Target, a DUF4019 domain-containing protein from a Xanthomonadales bacterium: MVQPLPAAAPPVVVVKVEPPVATALVKRFAAAYSAGDGSQFDEVLADGLQGPVLEQMRTRIASASMRYLEVGEMQWLDGAANLQAQASVRETFVPQGGKRAETRVGQMRWAFQLENGQPKIAGLEFRAN

Starting design, a 63-residue minibinder: NLEDVDLSKFKSKEAREAVKKFAKEKGVKASILKSFAEDFAELDIPEEQAEKFFDGYVELQEQ

Computed backbone of the complex, before any changes:
Amino acid sequence: MVQPLPAAAPPVVVVKVEPPVATALVKRFAAAYSAGDGSQFDEVLADGLQGPVLEQMRTRIASASMRYLEVGEMQWLDGAANLQAQASVRETFVPQGGKRAETRVGQMRWAFQLENGQPKIAGLEFRAN
Amino acid sequence: NLEDVDLSKFKSKEAREAVKKFAKEKGVKASILKSFAEDFAELDIPEEQAEKFFDGYVELQEQ
């Protein structure tokens, strides 16, 4: 009597972040920021990602009374080893202790990569208009 | 009066109407609606989020 070995499922290989997945990541990034949800904000970021833009955003998650990040139309950048996107953004927030909003307008750029098979934001830049 | 508040800067017509309806139903002061429009109307907040976002703003102003 020969018992058959279990059939191996074919592997599912995710080899790069594609535009629909990257768009969903940016939407989650903006939604988490706007909600002030630091845990959800960190979930879409590669481990150990640092930078002055992230520090500013984490500070506003921690301390601003209200915040909203509007992301415009995504533009995809050529020539990089990993997918990159750029969009116009409008950030409006009410500082801690305040009742009136401040607004920042500029261009935000994201780089994307897989981290342990999971799509992540691996780079973040902002340039004010 | 709420009807006198200039909401023309709202990018989303649907969000504008949702905010206006909420303000009328809850008796929100015209001054609060005016400051919201001045601070936030240029954002493109989706209709489905607009009422909750505005409600949070009203709570902040009334503290």

The site on the target centered on strand residues S65, M66, R67, Y68, E70, R90, T92 and V94, and on the loop from G98 to A101. The binder met it mainly with its second and third helices and the loop between them. All structures here were modeled, and all binding outcomes were predicted from them rather than measured.

## Trial 1: L43F

L43F: predicted binding deteriorated sharply versus the parent sequence, the best design so far. L43, in the binder's connecting loop, had packed against target Y68, R90 and T92. With phenylalanine, no reliable complex emerged, suggesting too little room for a rigid ring.

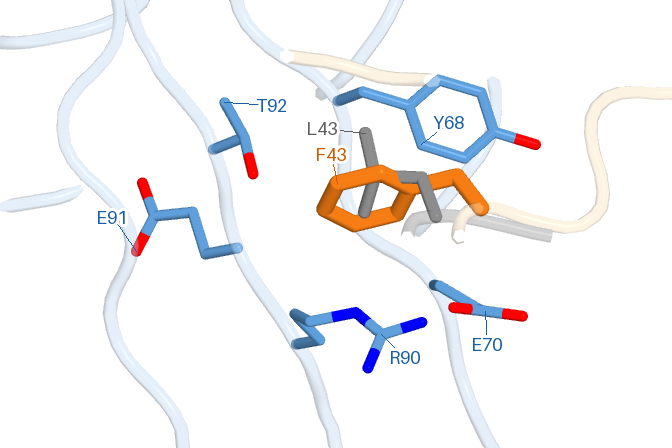
L43F near target Y68, R90 and T92, with the old side chain gray, the new one orange and target residues blue. These views use one predicted model apiece and draw its polar contacts as dashes; only those that persist from model to model count as bonds in the text.

## Trial 2: P46L

Bearing P46L, the binder was predicted to bind less strongly. The loop proline had only grazed target Y68, whereas leucine hydrogen-bonded to it through the backbone, as binder Q49 now did through its side chain. These gains did not explain the loss, but proline's rigidity may have helped shape the loop.

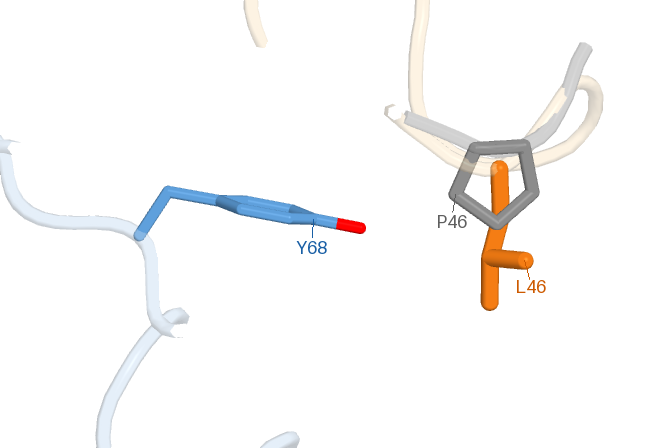
P46L beside target Y68.

## Trial 3: L43A/D44G/F53D

Predicted affinity following L43A/D44G/F53D turned out far lower, and the binder's placement became uncertain. The edits trimmed L43, removed an acid beside target E70, and put a charge where helix 3's F53 had packed on target M66 and Y68. Burying a charge is costly, but this trial could not separate the edits.

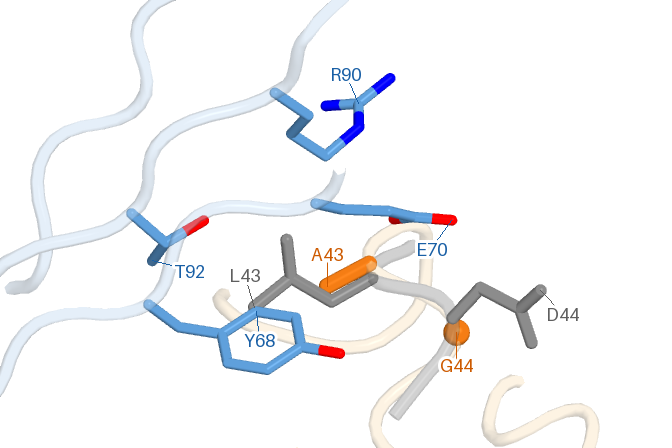
L43A and D44G near target Y68, E70, R90 and T92.

## Trial 4: D39S

D39S was a predicted loss for binding. On helix 2, D39 had formed a salt bridge with target R100 and a hydrogen bond to the backbone of target A101. Short, neutral serine could not supply that charge pairing, which may be why no dependable pose was found.

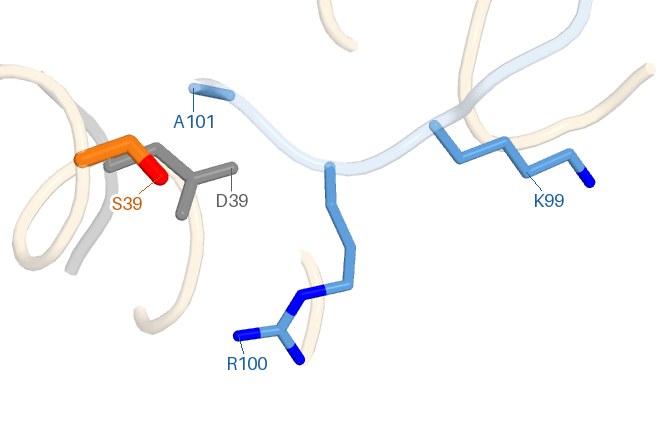
D39S beside target R100 and A101.

## Trial 5: L60I

The L60I variant was thought to leave the binder about as able to bind. On helix 3, leucine had packed against target S65 and V94, while isoleucine leaned on target M66 and K99. One set of packing contacts apparently replaced another, and the parent sequence was kept.

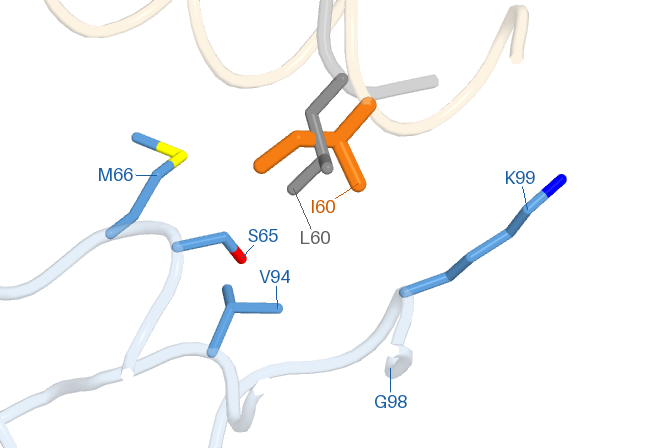
L60I among target S65, M66, V94 and K99.

## Trial 6: K11R

As for K11R, the binder ended up binding about as well as before in the model. Both side chains at this loop position formed a salt bridge with target E70 while lying near the like charge of target R90. The electrostatics seemed unchanged, and lysine stayed.

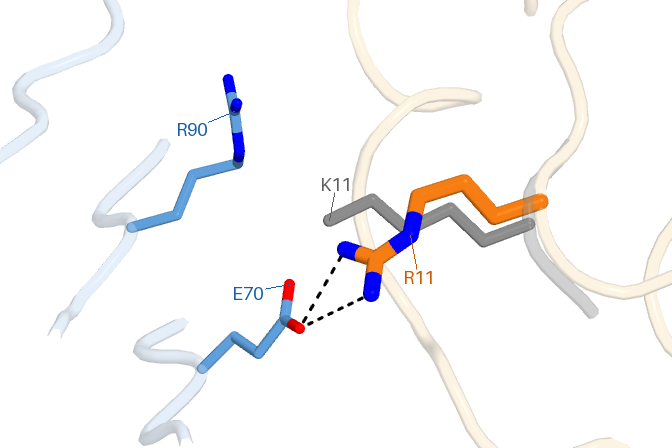
K11R near target E70 and R90.

## Trial 7: L60T

L60T: computed binding fell far below that of the parent sequence, with no trustworthy pose. Threonine branches like the tolerated isoleucine but is smaller and polar. The patch around target S65 and V94 therefore seemed to need a sizable hydrophobic partner.

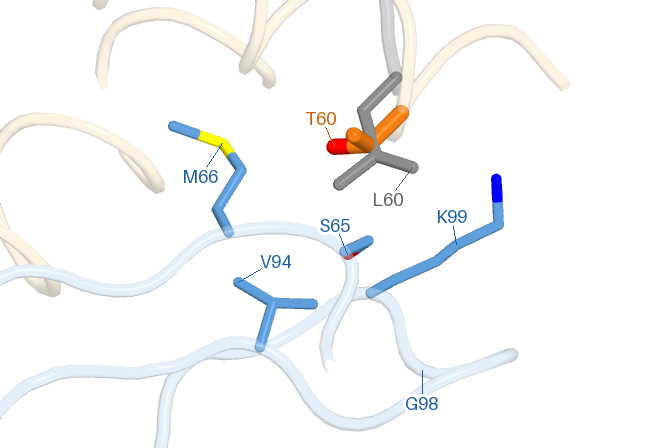
L60T near target S65, M66 and V94.

## Trial 8: Q61E

Bearing Q61E, the binder was expected to bind much less strongly, and it did not dock convincingly. Q61, at the end of helix 3, had hydrogen-bonded to target K99 through its own backbone and to that residue's backbone. Glutamate might seem to suit a lysine, but it lacks glutamine's amide donor, which a backbone carbonyl would require.

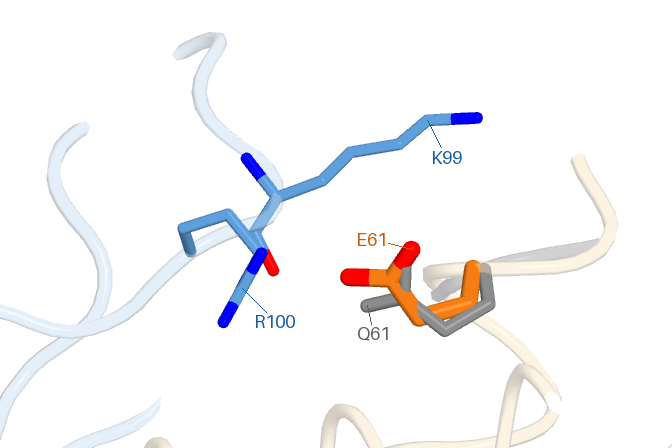
Q61E laid onto the earlier design's pose, near target K99 and R100.

## Trial 9: S35N

Modeled affinity following S35N turned out higher. Serine on helix 2 had simply rested against target R100, and asparagine kept that contact while adding a hydrogen bond. Its longer side chain probably brought an acceptor within reach of the arginine. S35N entered the parent sequence.

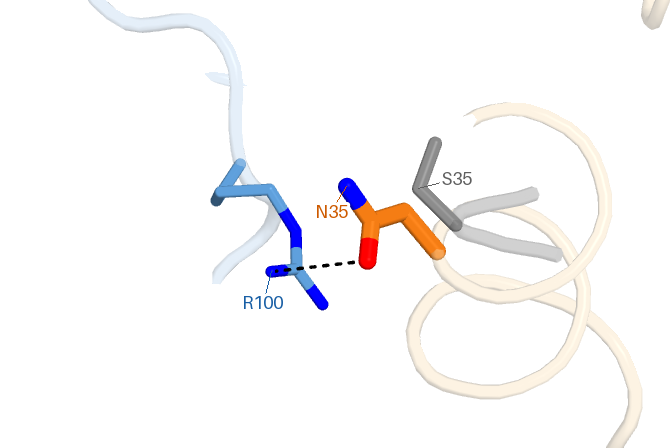
S35N beside target R100.

## Trial 10: Q61N

Q61N was a computed loss for binding. Asparagine still bonded to the backbone of target K99, but the binder's own backbone bonds to K99, from positions 61 and 63, disappeared. Binder L60 also traded target V94 for M66. The shorter amide apparently pulled the helix end out of position.

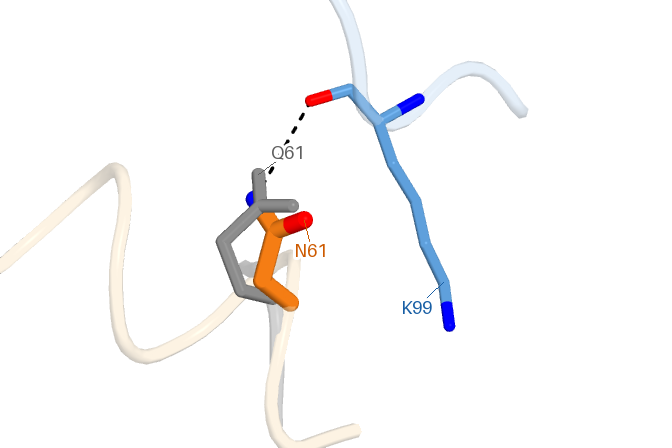
Q61N beside target K99.

## Trial 11: L43A

The L43A variant was thought to leave the binder far better able to bind. Alanine only brushed target Y68, E70, R90 and T92, and binder D44 lost its backbone bond to E70. However, binder P46 now packed on Y68, and binder F53 reached target R67. A smaller side chain seemingly let the neighbors settle closer, consistent with phenylalanine's poor showing. L43A was carried forward.

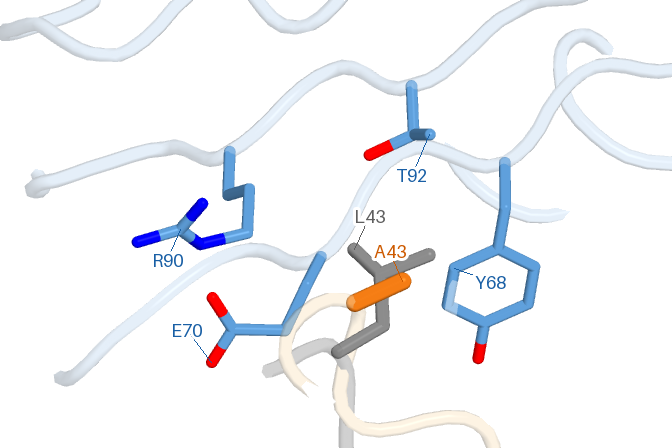
L43A near target Y68, E70, R90 and T92.

## Trial 12: D44G/G56Q/Q61N

As for D44G/G56Q/Q61N, the binder ended up binding far worse in the prediction, without a credible pose. The edits removed the acid near target E70, enlarged a helix 3 glycine that skimmed target M66, and shortened the amide bonded to target K99. Q61N had already hurt alone, making it a suspect, though not a proven cause.

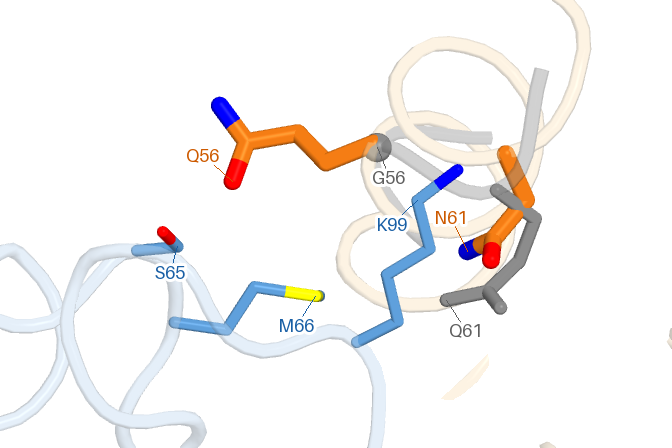
Q61N and G56Q laid onto the earlier design's pose, near target S65, M66 and K99.

## Trial 13: N35E/P46W/Q63Y

N35E/P46W/Q63Y: predicted binding dropped steeply versus the parent sequence. N35 had hydrogen-bonded to target R100, P46 had packed on target Y68, and the terminal Q63 had bonded through its backbone to target K99. The variant gave no reliable complex, so any of these contacts might have suffered.

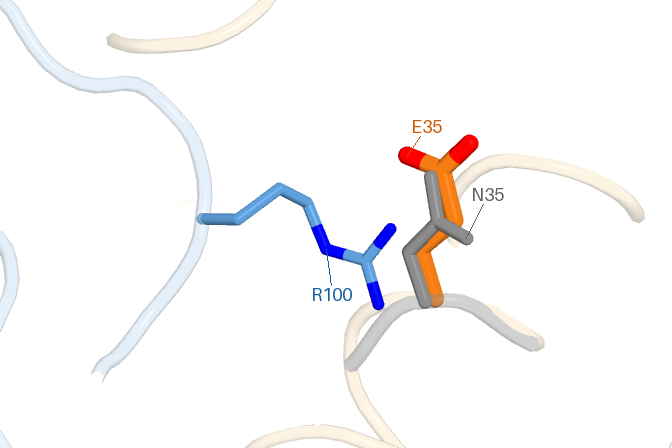
N35E beside target R100.

## Trial 14: N35E/P46W/Q63A

Bearing N35E/P46W/Q63A, the binder was predicted to bind far less strongly, again with no settled pose. A small residue at position 63 brought no rescue, which pointed toward the shared edits. Glutamate may have crowded binder E38 and D39 around target R100, or tryptophan may have distorted the loop at target Y68.

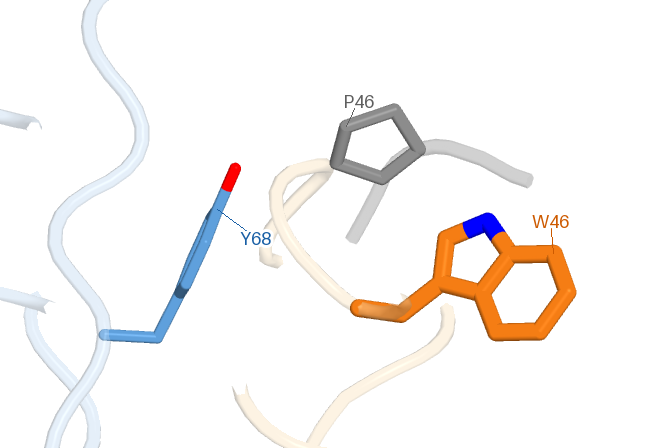
P46W laid onto the earlier design's pose, beside target Y68.

## Trial 15: A43E/Q49K/F53H

Expected affinity following A43E/Q49K/F53H turned out much lower, and the pose was unresolved. Glutamate added bulk and negative charge near target E70, lysine replaced a glutamine grazing target Y68, and histidine made the ring against target M66, R67 and Y68 more polar. The individual costs remained unknown.

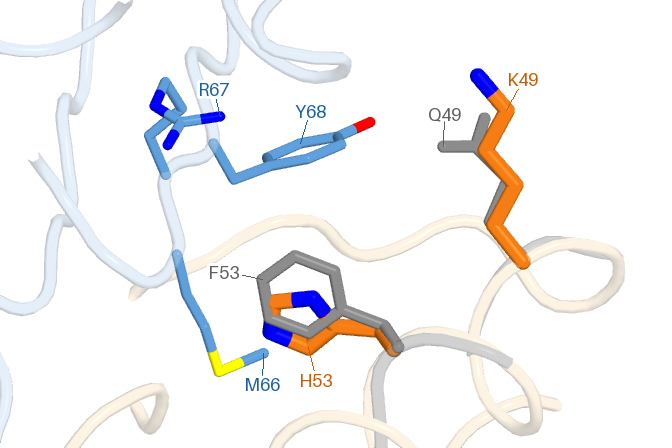
F53H and Q49K laid onto the earlier design's pose, near target M66, R67 and Y68.

## Trial 16: Q61N

Q61N, now alongside A43, was a large predicted loss for binding. Asparagine again kept the bond to the backbone of target K99 but lost the one from its own backbone. New packing on K99 and a hydrogen bond from binder Y57 to target R100 did not compensate. Glutamine's length seemed important in both backgrounds.

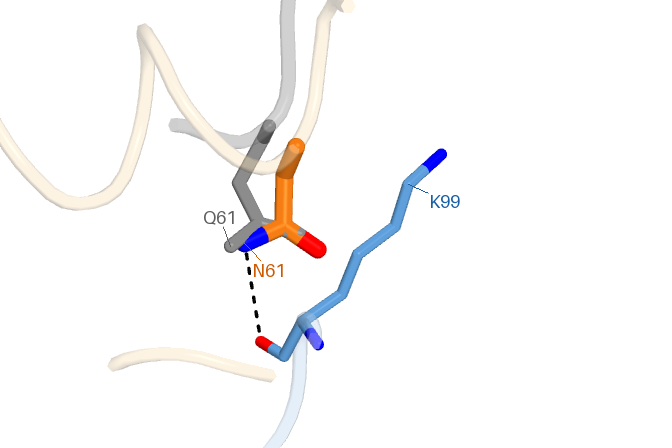
Q61N beside target K99.

## Trial 17: D39F/F40I/Q61V

The D39F/F40I/Q61V variant was thought to leave the binder much less able to bind, and no convincing complex formed. It removed the groups that paired D39 with target R100 and Q61 with target K99, along with the F40 ring that covered target T92, V94 and A101. Hydrophobic side chains probably could not replace the polar bonds, though no edit was isolated.

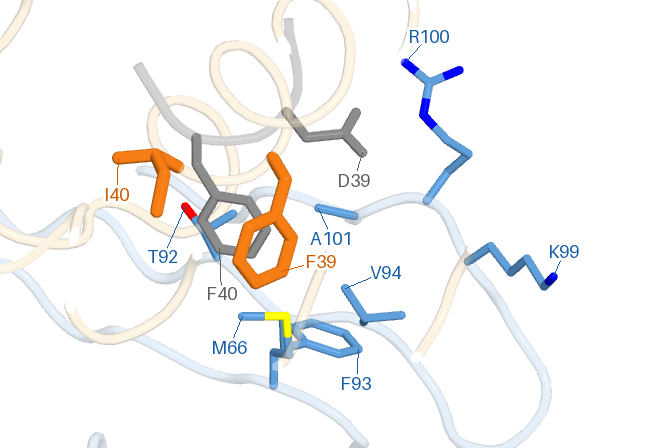
D39F and F40I laid onto the earlier design's pose, near target T92, V94, R100 and A101.

## Trial 18: S31E/D44G/G56Q

As for S31E/D44G/G56Q, the binder ended up binding better in the model. Position 31, on helix 2, made no lasting target contact before or after. G44 removed a like charge beside target E70, and Q56 packed on target M66, which glycine had scarcely reached. Binder A43 gained packing on target T92, while binder F53 lost target R67.

Charge relief and added packing were plausible contributors, but no edit could be credited alone. The result also strengthened the suspicion of Q61N in trial 12. All three edits were kept.

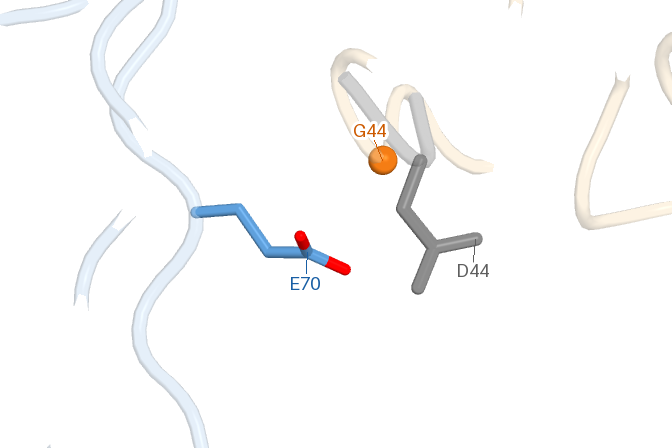
D44G beside target E70.

## The final design

The best design carried S31E/S35N/L43A/D44G/G56Q. It was predicted to bind far better than the starting design, with a confidently modeled interface.

Final sequence: NLEDVDLSKFKSKEAREAVKKFAKEKGVKAEILKNFAEDFAEAGIPEEQAEKFFDQYVELQEQ

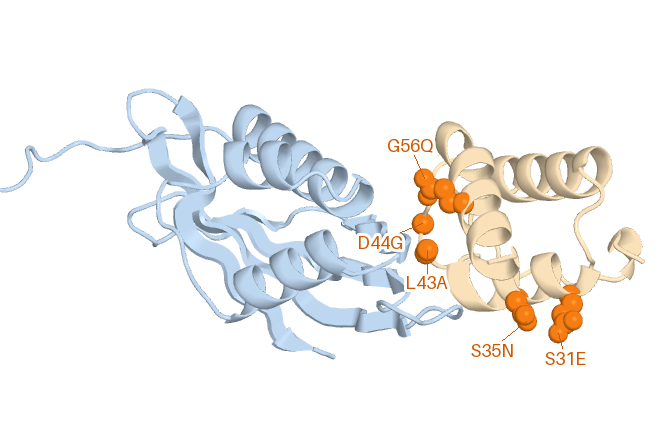
The final complex, with the target pale blue, the binder pale orange and side chains that differ from the start as orange spheres.

## What this target wants

At the target's K99 to A101 loop, the predictions favored precise polar partners. Binder E38 and D39 formed salt bridges with R100, with asparagine preferred to serine at 35, although its hydrogen bond was absent from the final model. At binder position 61, facing K99, glutamine outperformed both a shorter amide and an acid.

Across target S65, M66, Y68, T92 and V94, the favored design offered hydrophobic packing from binder F40, I45, F53, Y57 and a leucine at 60, where isoleucine served about as well. Near target E70, it had lysine at 11, where arginine was comparable, and no acid at 44, though that removal was never tested alone.

In the binder's connecting loop, the predictions favored a small residue at 43 and proline at 46. They argued against bulk at 43, a small polar residue at 60, and giving up D39 or Q61.